# Mutating a minibinder against Coq4

The target is the coenzyme Q (ubiquinone) biosynthesis protein Coq4 from Verrucomicrobiales.

Target sequence: MPTYHPGLQQFLIPLSAGEMTLQSALDTLLEIGNTSDEVPWIVKIMENPSFDFPPFSMFKGRVSLFQHDCIHLVLGRGTTLIDEAFTIGFTMGSSHEMSTMAAKLFGYVAGHWYPKAYRFPSAAQRVYKDAMHLGMVSNSVPLEEVDYRPLLHLTLAEVRSHLGIETELLRSYYRVEAERNPSVEACQRLLS

Starting binder: SNNLTDAQRKALISYLKEFIGVAKGFLQELKDERDEDPDADQDIREAKELIQRVKDMVRELEQ

The two are predicted to dock like this:
Amino acid sequence: MPTYHPGLQQFLIPLSAGEMTLQSALDTLLEIGNTSDEVPWIVKIMENPSFDFPPFSMFKGRVSLFQHDCIHLVLGRGTTLIDEAFTIGFTMGSSHEMSTMAAKLFGYVAGHWYPKAYRFPSAAQRVYKDAMHLGMVSNSVPLEEVDYRPLLHLTLAEVRSHLGIETELLRSYYRVEAERNPSVEACQRLLS
Amino acid sequence: SNNLTDAQRKALISYLKEFIGVAKGFLQELKDERDEDPDADQDIREAKELIQRVKDMVRELEQ
């Protein structure tokens, strides 16, 4: 199956690149990809609070597109479906007021309703659930509540420290993710 | 709470009706797995409330 966007498929700033500033990492991401016309309208609504339509406005943990991009970079994830699954799940898990129902509903929608090309396959569904639990037990602040603008000048390592992002916890999970998904390149490259 | 074009209104009604169908499938799955999930009763209640709110929105959009 084809991925969303070829340039975005290859994007990754790994956890080891902690010396880059958040601004530099964001500039790299924005140069490669913008919201694609190929992304279905419904998927854009679920990932972007600028489309403030029910029922999506009712989910806790929903973030702006800017915040969403920053969270990808902080977590050392790319932009493939499985990376999106981790990023969304971890963000929901970090939330103070996460609704268990809303988190389960999102996983159900992503696994059953998305167009086939963007639907979460089994691996992404598992990663979503793992990421949610990881976010719940981590020391991370609620990532949807963070204002990333004043953090742009900091290195990724400094941002992670300020937000309570435990890099070794992430690295340990990414190792497990890679072992569980030997045929998924997006999982294999995370610890490069 | 702002103006929608007729095309936008019809598209929104269509997507909300599809969402209701999907949400009902989700609700049934919660009910089927109820005994295995300690959060099930609260999740079922919240899912029913969400479905009803979306039905109300569709009704308002249809006038």

All structures and effects on binding described here are computed predictions, not measurements.

## Around target Met101 and Lys104

What does Asn2→Phe + Phe26→His + Glu49→Gln + Leu50→Phe do to the starting binder? Predicted affinity falls sharply. Phe26, on binder helix 1, lay against target Met101, Lys104, Leu105 and Tyr108, and a smaller, more polar histidine may cover them poorly. The mutant cannot be placed reliably, so its new contacts are unknown.

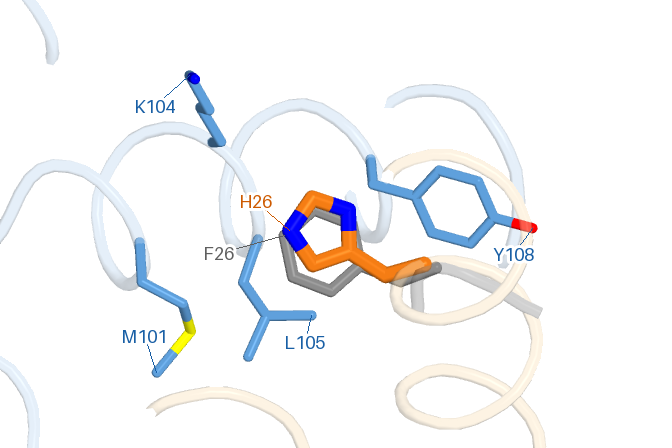
Phe26→His is overlaid on the earlier pose, with the old side chain gray, the new one orange, and target Met101, Lys104, Leu105 and Tyr108 blue. The close-ups each come from a single predicted structure, whose polar contacts are dashed; only those that persist from model to model count as bonds in the text.

How does Leu30→Val + Asp43→Tyr + Ala47→Leu fare? It scores far below the start, and its position is uncertain. On binder helix 2, Asp43 hydrogen-bonded to the backbone of target Met101 and formed a salt bridge with target Lys104. Tyrosine removes that charge, while leucine may crowd the spot where Ala47 met the same methionine.

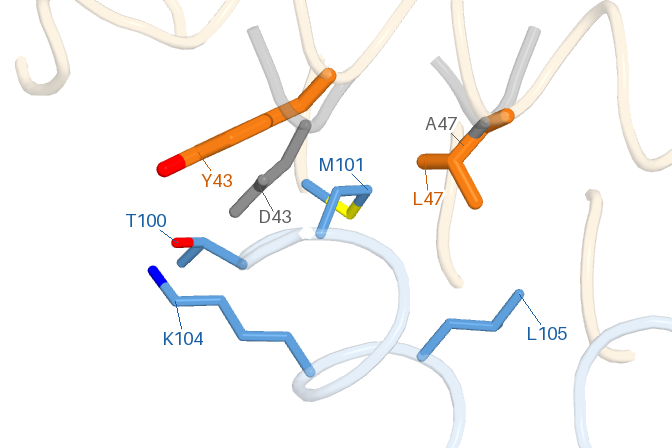
Asp43→Tyr + Ala47→Leu is shown beside target Thr100, Met101, Lys104 and Leu105.

## The target's tryptophans and its Phe56 patch

What about Tyr15→Phe + Glu18→His + Asp37→Glu + Ala47→Ile? This is a much poorer predicted binder than the start, with no dependable bound structure. Glu18 rested on target Trp113, which Tyr15 only grazed, and Asp37, in the binder's loop, paired with target Lys104. Ala47 has again grown larger, so crowding is plausible, though unproven.

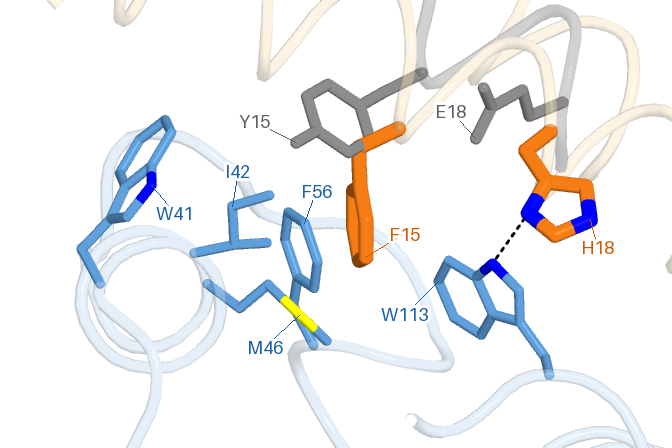
Tyr15→Phe + Glu18→His appears with target Trp41, Phe56 and Trp113.

Where does Ser1→Gln + Glu18→Gln + Gly25→Glu + Leu50→Phe land? It scores far above the start and becomes the best design so far, carrying all four mutations forward. Leu50 touched target Pro55, Met58 and Met101. Phenylalanine keeps the first two and trades the third for target Phe56 and Leu105, suggesting that a broad ring fills this hydrophobic patch better.

On helix 1, Gly25 hardly reached target Tyr108, whereas glutamate hydrogen-bonds to it and lies against both it and target Trp113. Residue 18 switches from target Trp113 to Trp41, and residue 1 still makes no lasting contact. Nearby, binder Leu16 gains target Phe56, and binder Phe19 exchanges target Pro55 for Met46. The credit belongs to the whole set, since Leu50→Phe also appeared in the first mutant.

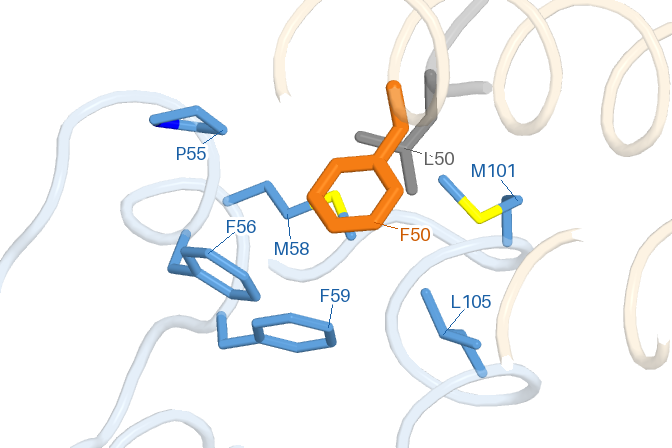
Leu50→Phe is shown among target Pro55, Phe56, Met58 and Leu105.

What follows from Leu16→Phe + Glu29→Gln + Asp37→Val + Phe50→Leu? Predicted affinity is far lower than for the best design so far. The binder shifts, residue 16 loses target Phe56, and Leu50 reaches only target Met58 and Met101. Gln29 still meets target Tyr108, but valine cannot keep the salt bridge to target Lys104. Lost packing and lost charge pairing probably both contribute.

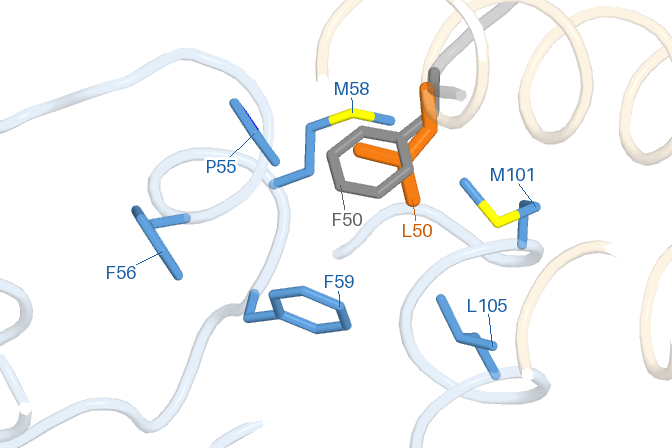
Phe50→Leu is drawn with target Pro55, Phe56, Met58 and Met101.

## Along binder helix 1

How does the design respond to Val22→Thr + Leu30→Phe + Asp37→Asn? Its predicted affinity falls steeply, and no clear binding position emerges. Threonine brings a hydroxyl to where Val22 met the rings of target Tyr108 and Trp113. Asparagine removes a charge that paired with target Lys104, and phenylalanine adds bulk where Leu30 brushed that lysine. Any of these could be costly.

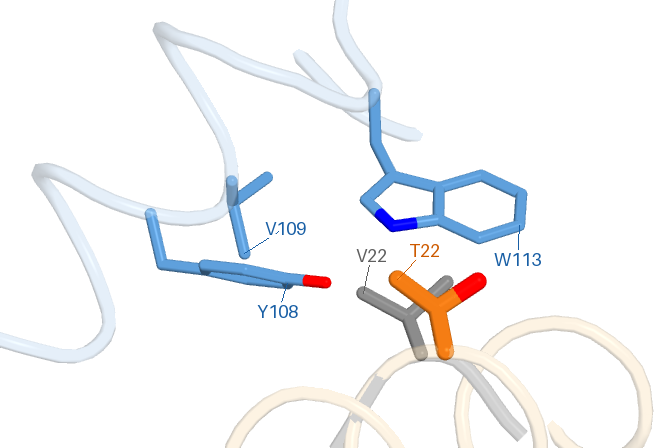
Val22→Thr is overlaid on the earlier pose near target Tyr108, Val109 and Trp113.

And Leu16→Gln + Phe26→Tyr + Met57→Leu? The mutant scores far below the best design so far, with its contacts unresolved. Tyrosine keeps the ring at 26, but its hydroxyl may fit badly near target Met101 and Leu105. Alternatively, polar glutamine may suit target Phe56 poorly, or leucine may miss Met57's contacts with target Phe53 and Pro55.

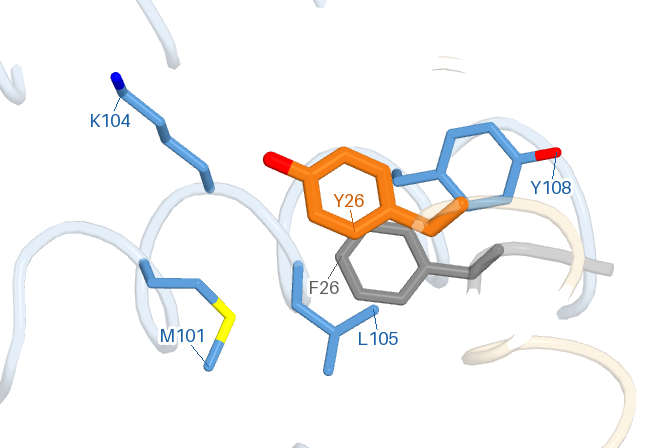
Phe26→Tyr appears with target Met101, Lys104, Leu105 and Tyr108.

What happens with Phe19→Glu + Phe26→Asp + Glu29→Ala? Predicted affinity is much lower, and the placement is unreliable. Phe19 nestled against target Trp41, Met46 and Phe56. Both rings become carboxylates, which are expensive to bury against nonpolar surfaces and probably explain much of the loss. Alanine also shortens a side chain that reached target Tyr108.

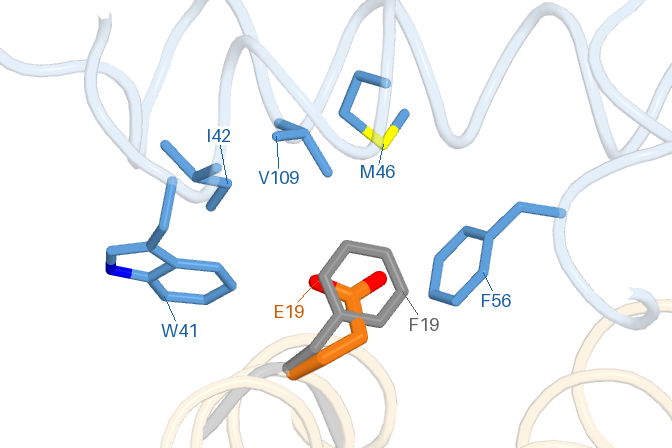
Phe19→Glu is overlaid on the earlier pose beside target Trp41, Met46 and Phe56.

How does Glu25→Gly + Phe26→Asn + Arg53→Leu compare? It is a far poorer predicted binder, without a trustworthy pose. Glycine removes the side chain that bonded to target Tyr108, and asparagine removes the ring beside it, likely weakening adjacent contacts together. Whether leucine can replace Arg53 against target Pro55 remains unknown.

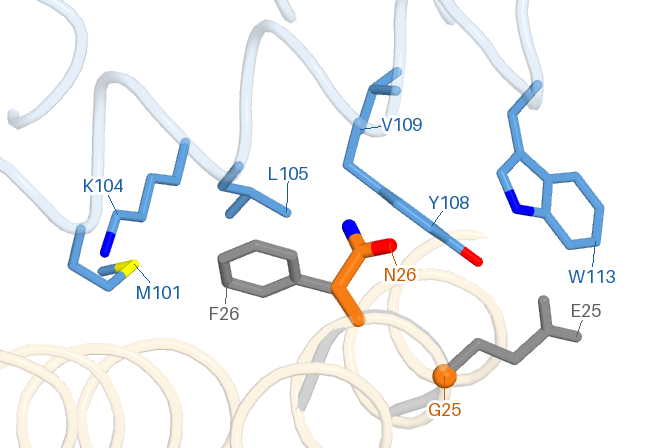
Glu25→Gly + Phe26→Asn is overlaid on the earlier pose with target Leu105, Tyr108 and Trp113.

What comes of Gln18→Glu + Glu25→Gly + Lys31→Glu + Phe50→Leu? It scores below the best design so far. The binder shifts, residue 18 returns from target Trp41 to Trp113, and the hydrogen bond to target Tyr108 disappears. Leu50 only skims target Met101 and Leu105, while residue 31 stays off the interface. Three starting residues are restored here, which suggests that their replacements helped as a group.

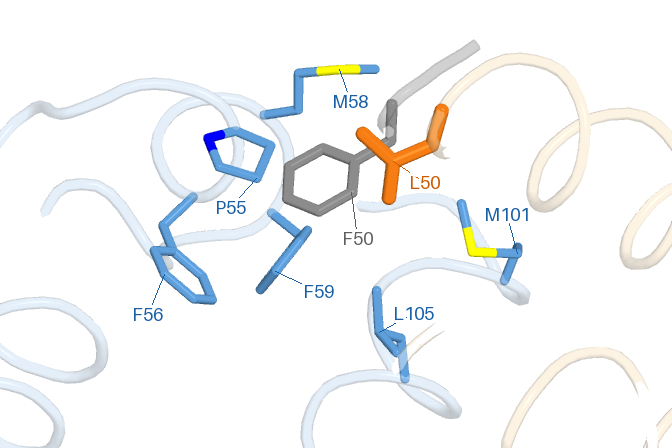
Phe50→Leu is shown with target Pro55, Phe56, Met101 and Leu105.

Which way does Leu16→Met + Phe19→Lys + Glu25→Tyr + Phe50→Leu move predicted affinity? It falls a long way, and the bound arrangement is unclear. Lysine puts a charge in Phe19's nonpolar site, and residues 16, 19 and 50 all touched target Phe56, so that patch may lose several partners at once. Tyrosine also replaces the carboxylate that bonded to target Tyr108.

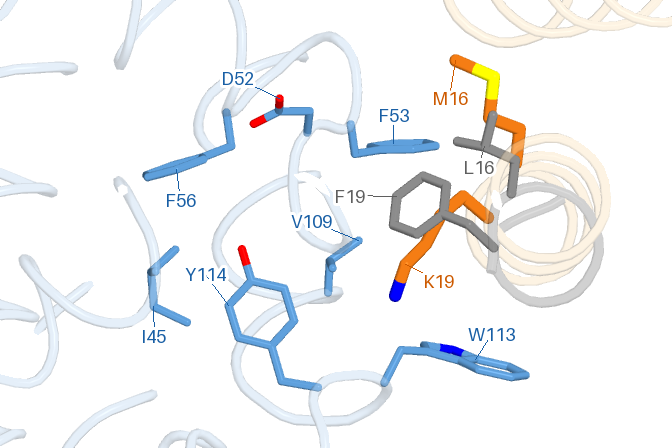
Leu16→Met + Phe19→Lys appears with target Ile45, Phe53, Phe56 and Trp113.

## Target Trp113, Tyr108 and the neighboring hydrophobic surface

What does Gly21→Ile + Val22→Ala + Arg53→Gln bring? Predicted affinity rises, making this the best design so far, and all three mutations are kept. Gly21 had no stable contact, but isoleucine lies on target Trp113. Ala22 keeps that tryptophan while giving up target Tyr108, and Gln53 touches target Pro55 as arginine did.

Binder Glu25 gains a hydrogen bond to target Trp113 and Phe50 reaches target Phe59, although some packing on target Phe53 and Pro55 is lost. A snugger fit around the tryptophan may explain the gain, but no mutation is tested alone.

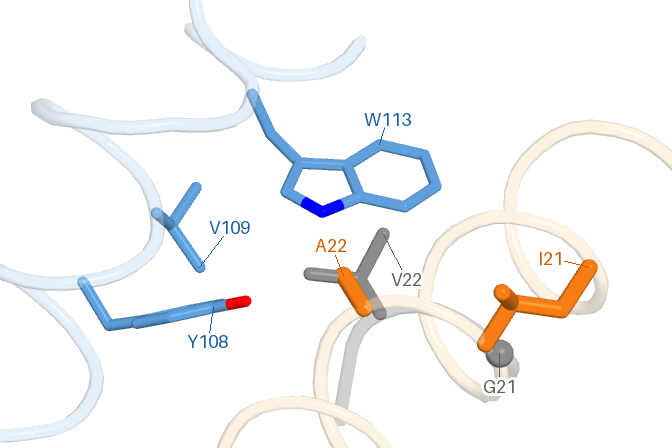
Gly21→Ile + Val22→Ala is drawn beside target Tyr108, Val109 and Trp113.

How about Phe19→Leu + Asp37→Phe + Asp39→Gly + Glu46→Lys? It scores far below the best design so far and cannot be positioned with confidence. Phe19 had come to span target Trp41, Ile42, Ile45, Met46 and Phe56, perhaps too much surface for leucine. Three binder acids also go: Asp37 paired with target Lys104, Asp39 touched target Thr100, and Glu46 hydrogen-bonded to target Ser99.

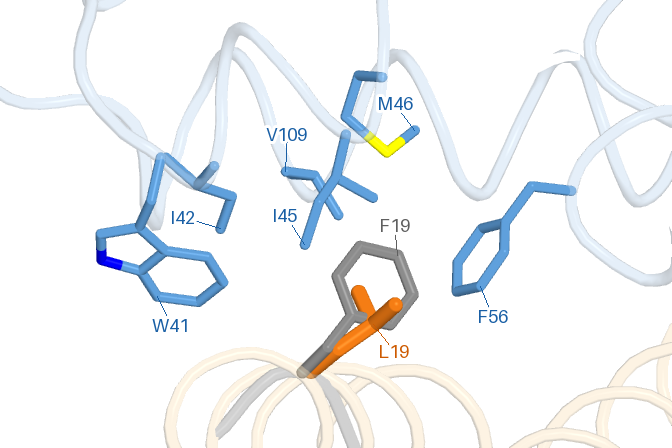
Phe19→Leu is overlaid on the earlier pose among target Trp41, Ile42, Ile45, Met46 and Phe56.

What is the effect of Ala23→Leu + Glu29→Tyr + Gln42→Glu? Predicted affinity is about unchanged, and the mutations are not kept. Leu23 rests on target Leu105, which alanine scarcely reached, Tyr29 meets target Tyr108 as glutamate did, and binder residue 42 stays out of contact. Glu25 loses its hydrogen bond to target Tyr108, possibly offsetting the added packing.

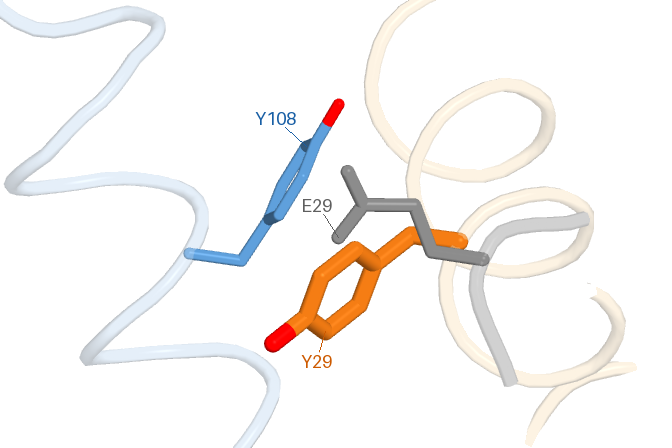
Glu29→Tyr is shown beside target Tyr108.

Where does Ile21→Asp + Ala22→His + Phe26→Lys + Asp39→Phe leave the design? It is a much poorer predicted binder, with no settled placement. Two nonpolar partners of target Trp113 turn polar, and Phe26 becomes a positive charge near target Lys104, all plausibly poor matches. The part played by Phe39, near target Thr100, is unclear.

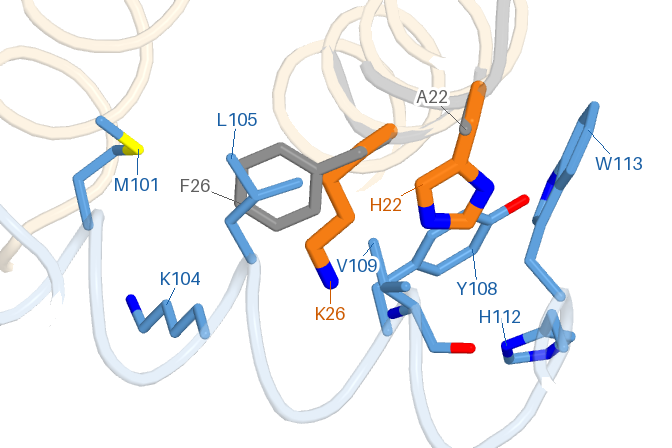
Ala22→His + Phe26→Lys is overlaid on the earlier pose with target Lys104, Tyr108 and Trp113.

What does Glu25→Lys + Phe26→Met + Phe50→Tyr do? Predicted affinity is far lower, and the new contacts are uncertain. Lysine cannot accept the hydrogen bonds that Glu25 took from target Tyr108 and Trp113. Methionine lacks Phe26's flat face, and tyrosine may push a hydroxyl into the greasy patch around target Phe56.

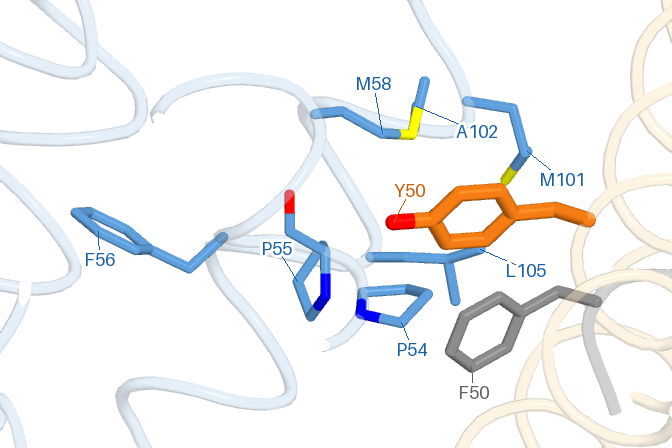
Phe50→Tyr appears among target Pro55, Phe56, Met58 and Leu105.

## What Coq4 wants from a binder

The best design overall carries Ser1→Gln + Glu18→Gln + Gly21→Ile + Val22→Ala + Gly25→Glu + Leu50→Phe + Arg53→Gln. It is a far better predicted binder than the start, with a confidently modelled interface.

Final binder: QNNLTDAQRKALISYLKQFIIAAKEFLQELKDERDEDPDADQDIREAKEFIQQVKDMVRELEQ

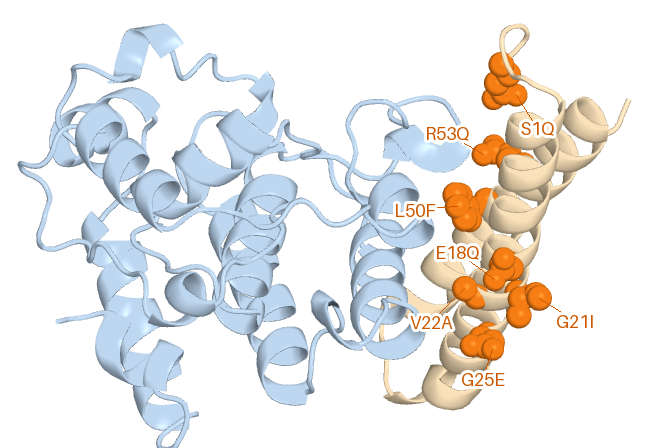
The whole complex shows the target in pale blue and the binder in pale orange, with side chains that differ from the start as orange spheres.

The predictions favor phenylalanine at three binder positions: 19 against target Trp41, Met46 and Phe56; 26 against target Met101, Leu105 and Tyr108; and 50 against target Pro55, Phe56, Met58 and Phe59. Around target Trp113, they favor isoleucine at 21, a small alanine at 22 and a hydrogen-bond-accepting glutamate at 25, with neutral Gln18 on target Trp41. They also favor keeping binder Asp37 and Asp43 by target Lys104, Glu46 by target Ser99, and little Ala47 by target Met101.

They disfavor charged or polar replacements for the three rings, smaller hydrophobic substitutes for them, extra bulk at 47, and loss of the acids facing target Lys104. Because every mutant combines several mutations, each of these single-position preferences remains an inference.